Nanobody variants against an archaeal inosine-5'-monophosphate dehydrogenase

This site on an archaeal inosine-5'-monophosphate dehydrogenase poses a problem of mixed chemistry. Helices bearing mostly aliphatic and aromatic side chains lie beside a loop that carries a negative charge. A binder has to fit both surfaces and compensate any polar group that it strips of water.

The target sequence is: MSAMKVRDLMSYPIATVCPEATVLEAIRRMVGEKKGSVLVARDGLLKECMGIVTTSQIFQKVFARGLDPASVAVSEIMTVAPLISIDLDASTSDAAELMLRHNIRRLPVVAEGALVGIVTSKDLLACVR

The starting nanobody, 117 residues long, is: EVQLVESGGGLVQPGRSLTLSCAASGFTVSSALMGWYRQAPGKQRELVAAIVSDLIFYADSVKGRFTISRDNAKNSIYLQMNSLRPEDTALYYCAARRLGSSDGSYWGQGTQVTVSS

Backbone model:
């Protein structure tokens, strides 16, 4: 009965940037924190998350178009909130199902209306025996 | 002085492999966003692959066939190109953008890859 919960596998605290931040600044944050994504929020307030920027979006919307990452704001390429997300106390199988249904590899984790972490498909695989 | 020097291009038959090299000087590749771009005649330059820290990016058209890598000791990046197709024919450029600087992008002179029977 002791199924693992999303809280047991998620990454926290979450990396954030302001919506006016450049894609280059987002890359710097991802590199510095060894993350594949950053959340977009003002003043680090996760209750008012505006979106998420992933390495895939940077590739597709900036690099593949030949754009300078220092000249593009994260708000121009982000996935806009509300994000497909999962509750802190949901099971890991619920997370896997949601990832498959929406063809995504990461889910923001929420508690009481606030983003508290991120869980990835790699995190789910790492919990396998 | 920042310099990027590409090598390893050539004429190959479809289905064969090539490895491109880009040697960097004037900065360290580990502290930069490094990339391979290509431009075919009459087409716009397009990103093929990029690497920054542990993050790696590939164009959909090369995913599964091309592998970018970095060798910090040689201050170089590489592009292993397998299962080459005629549509991979292009001038391939190495590019760099230093993460700790605002001085823009640096480009090599390019190395030609031609895939033809």
């Amino acid at each position: 009965m002791s199924a693992m919960k999303v809280r047991d596998l998620m990454s926290y605290p979450i990396a954030t940037v302001c919506p006016e931040a450049t894609v280059l600044e987002a890359i710097r944050r991802m590199v510095g924190e060894k993350k594949g994504s950053v959340l977009v929020a003002r003043d680090g307030l996760l209750k008012e998350c505006m979106g998420i920027v992933t390495t895939s979006q940077i590739f597709q919307k900036v690099f593949a178009r030949g754009l300078d990452p220092a000249s593009v704001a994260v708000s121009e390429i982000m996935t806009v909130a509300p994000l497909i997300s999962i509750d802190l106390d949901a099971s890991t199988s619920d997370a896997a199902e949601l990832m498959l249904r929406h063809n995504i590899r990461r889910l923001p984790v929420v508690a009481e209306g606030a983003l508290v972490g991120i869980v990835t498909s790699k995190d789910l695989l790492a919990c396998v025996r | 002085e920042v310099q990027l020097v590409e090598s390893g291009g050539g004429l190959v038959q479809p289905g064969r492999s090539l490895t491109l090299s880009c040697a960097a000087s004037g900065f360290t590749v580990s502290s930069a966003l490094m990339g391979w771009y290509r431009q075919a005649p009459g087409k716009q330059r397009e990103l093929v692959a990029a690497i920054v820290s542990d993050l790696i990016f590939y164009a959909d058209s090369v995913k599964g066939r091309f592998t970018i890598s970095r060798d910090n000791a040689k201050n170089s990046i590489y592009l292993q190109m397998n299962s080459l197709r005629p549509e991979d024919t292009a001038l391939y450029y190495c590019a760099a953008r230093r993460l700790g600087s605002s001085d823009g992008s640096y480009w090599g002179q390019g190395t030609q890859v031609t895939v033809s029977s």

Numbering runs sequentially along each chain and follows no antibody scheme. The target's helices contribute Leu24, Ile27, Arg28, Val31, Thr55, Ile58, Phe59, Phe63 and Ala64, and its loop contributes Gly66, Leu67, Asp68, Pro69 and Ala70. Every structure and outcome here is computed rather than measured. Each design is made from, and compared with, the best one so far, called the template. Mutations always refer to the binder.

1. V52L lengthens a hydrophobic side chain in CDR2, the binder's second antigen-binding loop. The starting design has no reliable placement on the target, so Val52 has no contacts to report. With V52L, predicted binding goes up. The binder now settles with Leu52 against target Ile27 and Val31, and the extra carbon probably helps it reach this nonpolar patch. This design becomes the template.

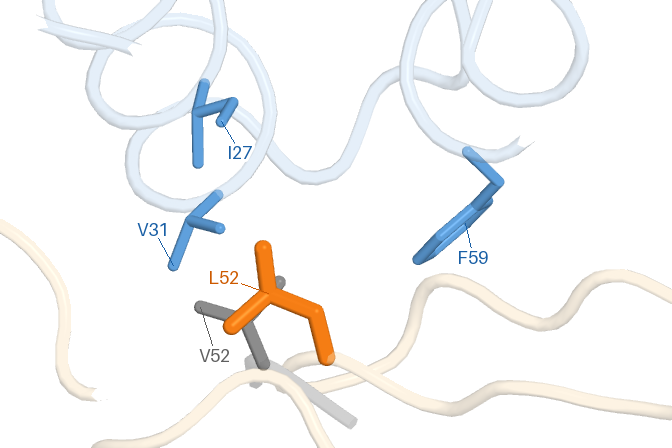
V52L is shown with target Ile27, Val31 and Phe59, with the old side chain gray, the new one orange and target residues blue, as in every close-up. These views use one predicted model apiece and draw its polar contacts as dashes; a bond that most other predictions lack is treated as absent in the text.

2. F57N puts a small amide in place of the CDR2 ring that rests on target Ser56, Phe59 and Gln60. With it in place, the binder is predicted to bind far worse. No dependable pose emerges. Asparagine likely offers too little nonpolar surface to target Phe59, and an amide is costly to bury without hydrogen-bond partners. The template keeps Phe57.

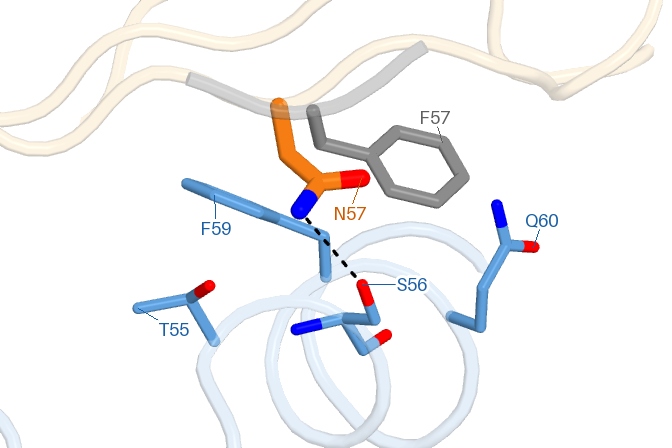
F57N is shown with target Thr55, Ser56, Phe59 and Gln60.

3. L55Q/F57L changes two CDR2 residues. Binder Leu55 touches target Met30 and Thr55, while binder Phe57 touches target Ser56, Phe59 and Gln60. The predicted affinity trails the template's by a wide margin, and the pair is dropped. The binder's position becomes uncertain. Making a packing residue polar could be responsible, but this design alone cannot separate the two mutations.

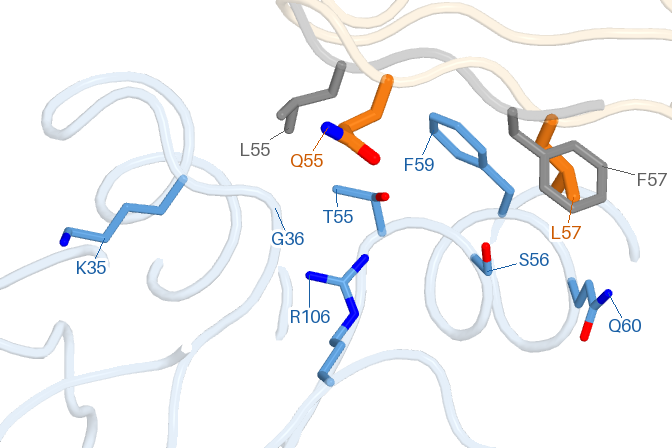
L55Q/F57L is shown with target residues including Thr55, Ser56, Phe59 and Gln60.

4. F57H exchanges the binder's phenyl ring, which meets target Ser56, Phe59 and Gln60, for an imidazole. For F57H, binding is expected to fall. The complex cannot be modelled with confidence. Histidine is aromatic but much more polar than phenylalanine, which suggests that a flat ring is no substitute for hydrophobicity here. The template is unchanged.

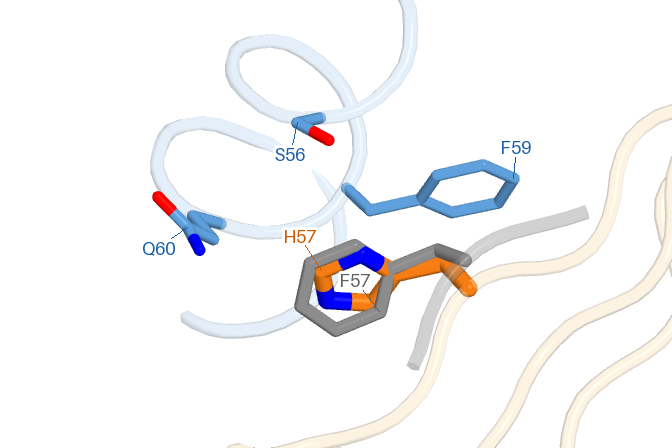
F57H is shown with target Ser56, Phe59 and Gln60.

5. L99F enlarges a CDR3 residue that lies against target Leu24 and Ile27. Predicted binding goes down, so Leu99 stays. There is no trustworthy pose to inspect, but a rigid ring may fit these aliphatic neighbours less well than leucine does.

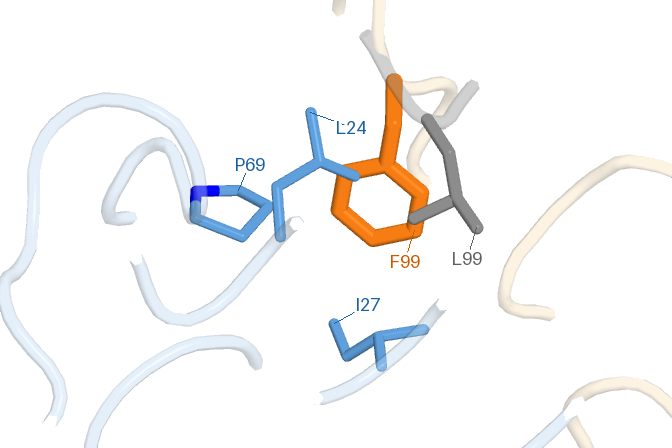
L99F is laid onto the template's pose, with target Leu24, Ile27 and Pro69.

6. D54E adds a methylene to the CDR2 aspartate that forms a salt bridge with target Lys34. In the prediction, this binder holds the target about as well as before. Glu54 still touches target Lys34, although the salt bridge is gone. The ion pair may be worth little, as is common where water competes for both charges. The template retains Asp54.

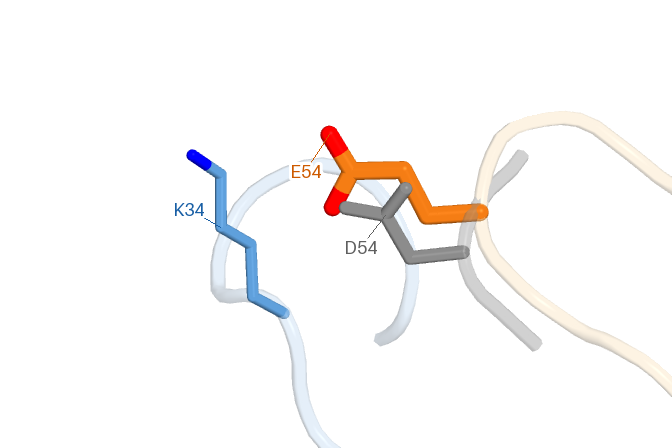
D54E is shown with target Lys34.

7. L52W places the largest side chain where binder Leu52 meets target Ile27 and Val31. The computed affinity falls short of the template's, and Leu52 is kept. The binder no longer finds a convincing position. Read together, valine, leucine and tryptophan suggest a preferred size, with valine too short and the indole too bulky.

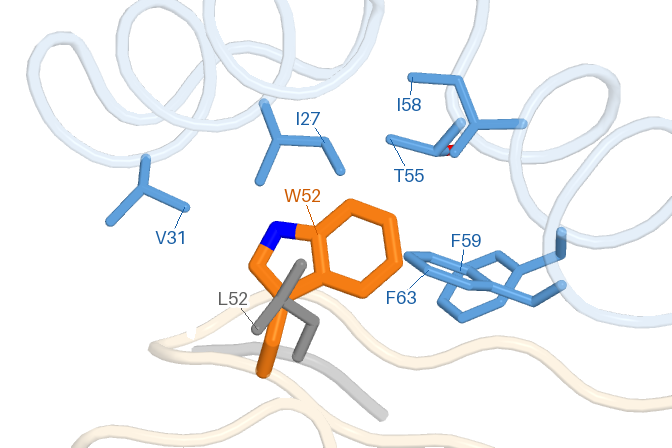
L52W is shown with target Ile27, Val31, Thr55, Ile58, Phe59 and Phe63.

8. G35V/F57V alters Gly35 in CDR1, which has no consistent target contact, and binder Phe57, which rests on target Ser56, Phe59 and Gln60. Binding is expected to fall sharply, and neither mutation is kept. The pose is unresolved. Val57 may be too short to reach the helix, or Val35 may crowd the nanobody's own fold, and both could be true.

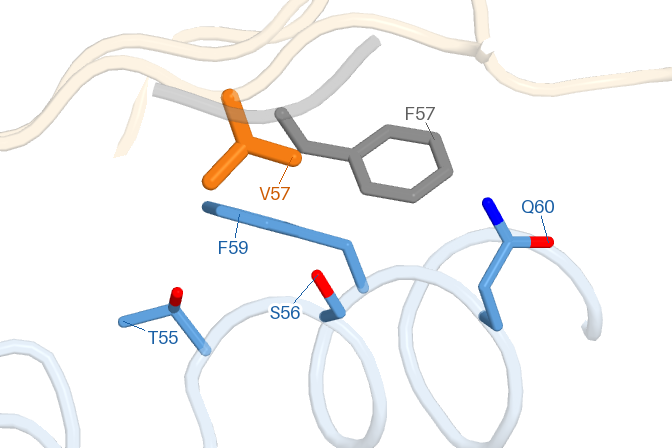
F57V is shown with target Thr55, Ser56, Phe59 and Gln60.

9. S101Y puts a large aromatic group on CDR3, at a serine with no regular partner on the target. Predicted binding stays about level. Tyr101 finds no lasting contact either, so its added surface presumably goes unused. The template keeps Ser101.

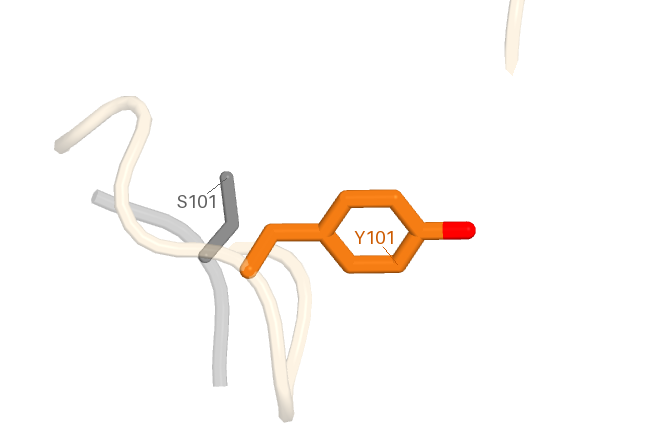
S101Y is shown with no target residue near enough to draw.

10. L99W replaces the CDR3 leucine that touches target Leu24 and Ile27. With tryptophan in place, the binder is predicted to bind worse, and the mutation is set aside. Its placement on the target is unreliable. Two aromatic replacements now point the same way, suggesting that this position suits a compact aliphatic group.

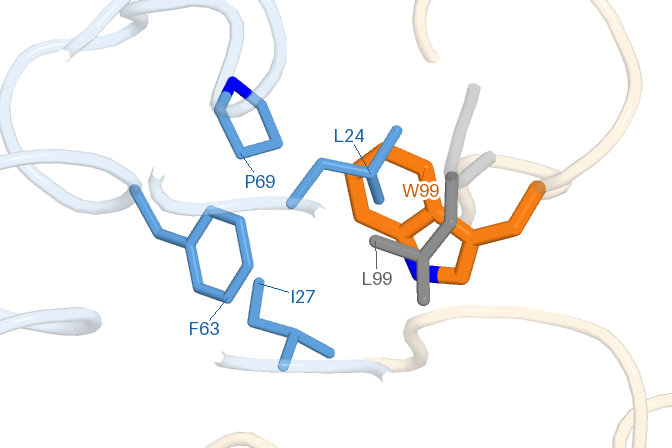
L99W is shown with target Leu24, Ile27, Phe63 and Pro69.

11. S53G/D54Q changes adjacent CDR2 residues: Ser53 touches target Val31, and Asp54 pairs with target Lys34. The modelled affinity roughly equals the template's, and the pair is not carried forward. Gly53 makes no stable contact, while Gln54 hydrogen-bonds to the backbone of target Met30 and lies against target Val31 and Lys34. Binder Leu99 gains target Phe63, but binder Tyr37 loses its hydrogen bond to that residue's backbone. Binder Leu52 and Leu55 also release target Val31 and Thr55, respectively. The gains and losses appear to cancel.

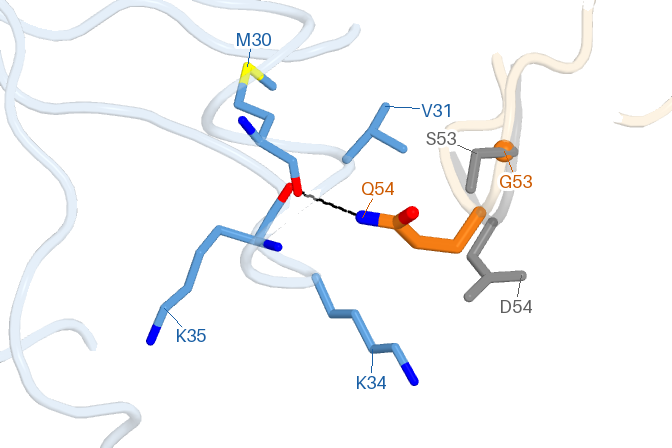
S53G/D54Q is shown with target Met30, Val31, Lys34 and Lys35.

12. F57L by itself puts a branched aliphatic chain in place of the binder's ring on target Ser56, Phe59 and Gln60. Binding is expected to rise greatly, and this design becomes the template. The pose shifts, bringing Leu57 against target Thr55, Phe59 and Phe63. Binder Leu33 moves from target Phe59 to Pro69, binder Ala50 from target Phe59 to Phe63, and binder Leu52 from target Val31 to Phe63. The smaller hydrophobe probably lets several binder residues gather around target Phe63. Design 3 differs from this one only by L55Q, so that mutation carries a large predicted cost when Leu57 is present.

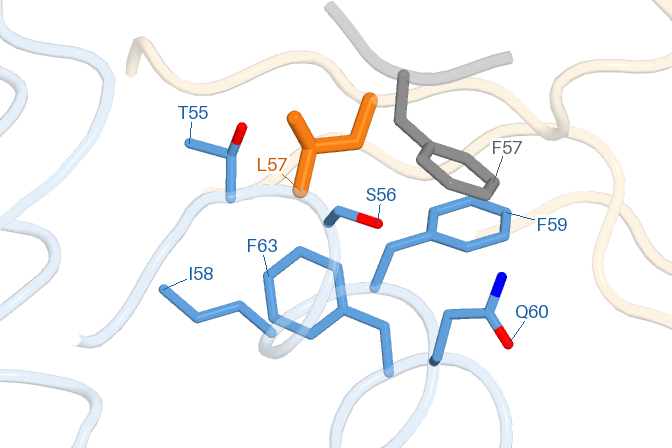
F57L is shown with target Thr55, Ser56, Ile58, Phe59, Gln60 and Phe63.

13. L33N/S101G alters CDR1 Leu33, which sits against target Phe63 and Pro69, and CDR3 Ser101, which only grazes target Asp68. Predicted binding drops steeply, and the template stands. No well-defined complex remains. A polar amide beside two nonpolar rings is a plausible cause, though the glycine could also loosen CDR3.

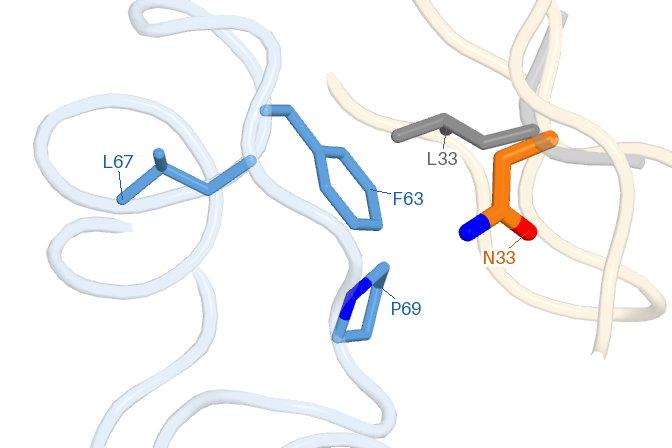
L33N is laid onto the template's pose, with target Phe63, Leu67 and Pro69.

14. L52M/D54G changes binder Leu52, now against target Phe63 and Pro69, and binder Asp54, now just brushing target Val31. With both in place, the binder is modelled as binding far worse, so neither is adopted. It has no settled pose. Methionine lacks leucine's branched shape and glycine frees the backbone, so either might make CDR2 harder to hold in a fitting conformation.

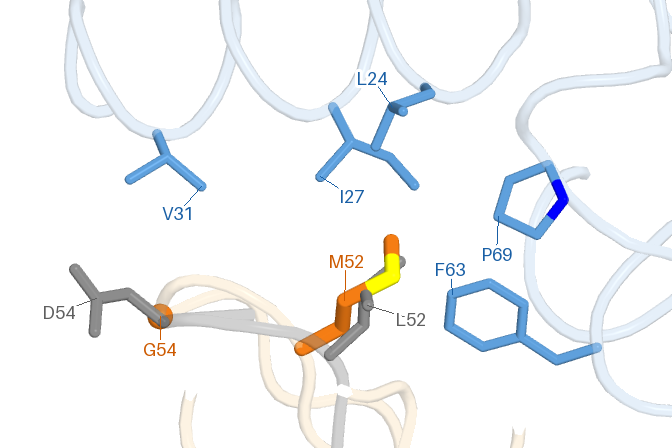
L52M/D54G is shown with target Leu24, Ile27, Val31, Phe63 and Pro69.

15. L33H/R97K replaces binder Leu33, on target Phe63 and Pro69, and CDR3 Arg97, which hydrogen-bonds to the backbone of target Gly66 and lies along target Asp68. The predicted affinity is far below the template's, and the pair is dropped. New contacts cannot be assigned reliably. Histidine brings polarity to a nonpolar contact, while lysine keeps arginine's charge but lacks its flat array of hydrogen-bond donors. Either change could account for the loss.

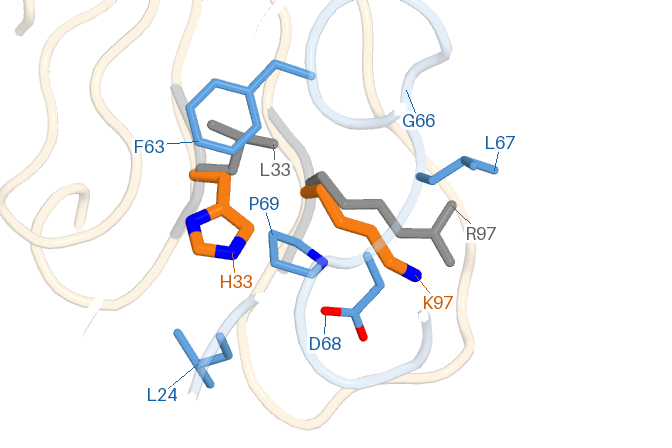
L33H/R97K is laid onto the template's pose, with target residues including Phe63, Gly66, Asp68 and Pro69.

16. S53L/I56A enlarges one CDR2 side chain and trims another, neither of which steadily touches the target in this template. For this pair, binding is expected to rise, and the design becomes the template. Leu53 reaches target Arg28, Ala56 makes no lasting contact, and binder Leu55 loses contact with target Phe63. Leucine may benefit from the nonpolar stem of the arginine, but an indirect effect of Ala56 on the loop cannot be excluded.

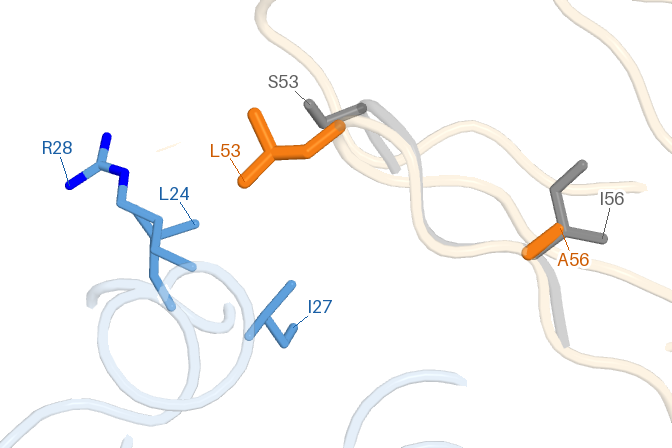
S53L/I56A is shown with target Leu24, Ile27 and Arg28.

17. S105T adds a methyl group to a CDR3 serine in marginal contact with target Gly66. Predicted binding stays about where it is. Thr105 has no persistent target contact, so the position probably lies too far out for this small change to matter. The template keeps Ser105.

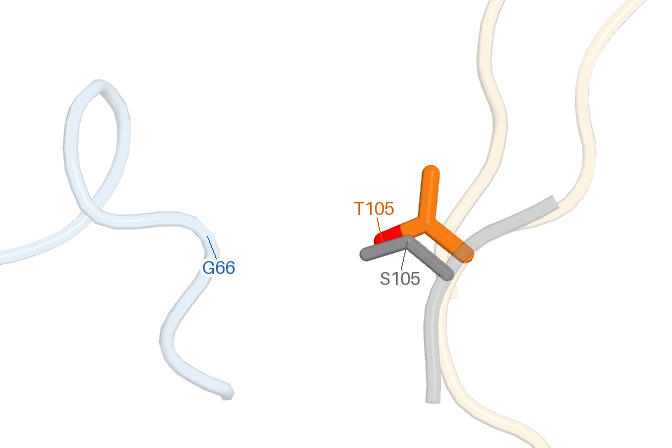
S105T is shown with target Gly66.

The best design overall is design 16, which carries V52L/S53L/I56A/F57L. It is predicted to bind far better than the start, although its modelled interface is only moderately confident.

Its sequence is: EVQLVESGGGLVQPGRSLTLSCAASGFTVSSALMGWYRQAPGKQRELVAAILLDLALYADSVKGRFTISRDNAKNSIYLQMNSLRPEDTALYYCAARRLGSSDGSYWGQGTQVTVSS

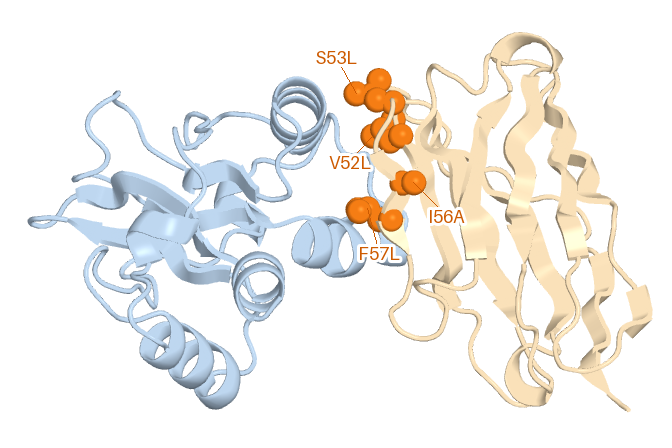
The whole final complex is shown with the target pale blue, the binder pale orange and the side chains of V52L/S53L/I56A/F57L as orange spheres.

For this target, the predictions favor medium-sized aliphatic side chains around the aromatic pair Phe59 and Phe63. Binder Leu57 touches both rings as well as target Thr55 and Ile58. Binder Leu33 and Leu52 each span target Phe63 and Pro69, with Leu52 also reaching target Leu24. Binder Leu55 covers target Ile27 and Thr55, and binder Leu99 covers target Leu24 and Pro69. Binder Leu53, beside target Arg28, is favored in combination with Ala56. Binder Leu47, Ala50 and Ala59 complete the packing on the aromatic pair, though no design varies them.

The modelled hydrogen bonds lie along the end of the helix and the adjoining loop. Binder Tyr37 bonds to the backbone of target Phe63, binder Arg97 to the backbone of target Gly66, and the backbone of binder Gly100 to target Asp68. These seem worth preserving, although none of the three is mutated alone.

The predictions disfavor polar side chains at binder positions 55 and 57, and possibly at 33, where the evidence comes only from paired mutations. They also prefer leucine to every aromatic residue tried at 52, 57 and 99, and show no benefit from added bulk at 101 or 105. What they favor overall is a closely fitted, leucine-rich surface with a few hydrogen bonds at its edge.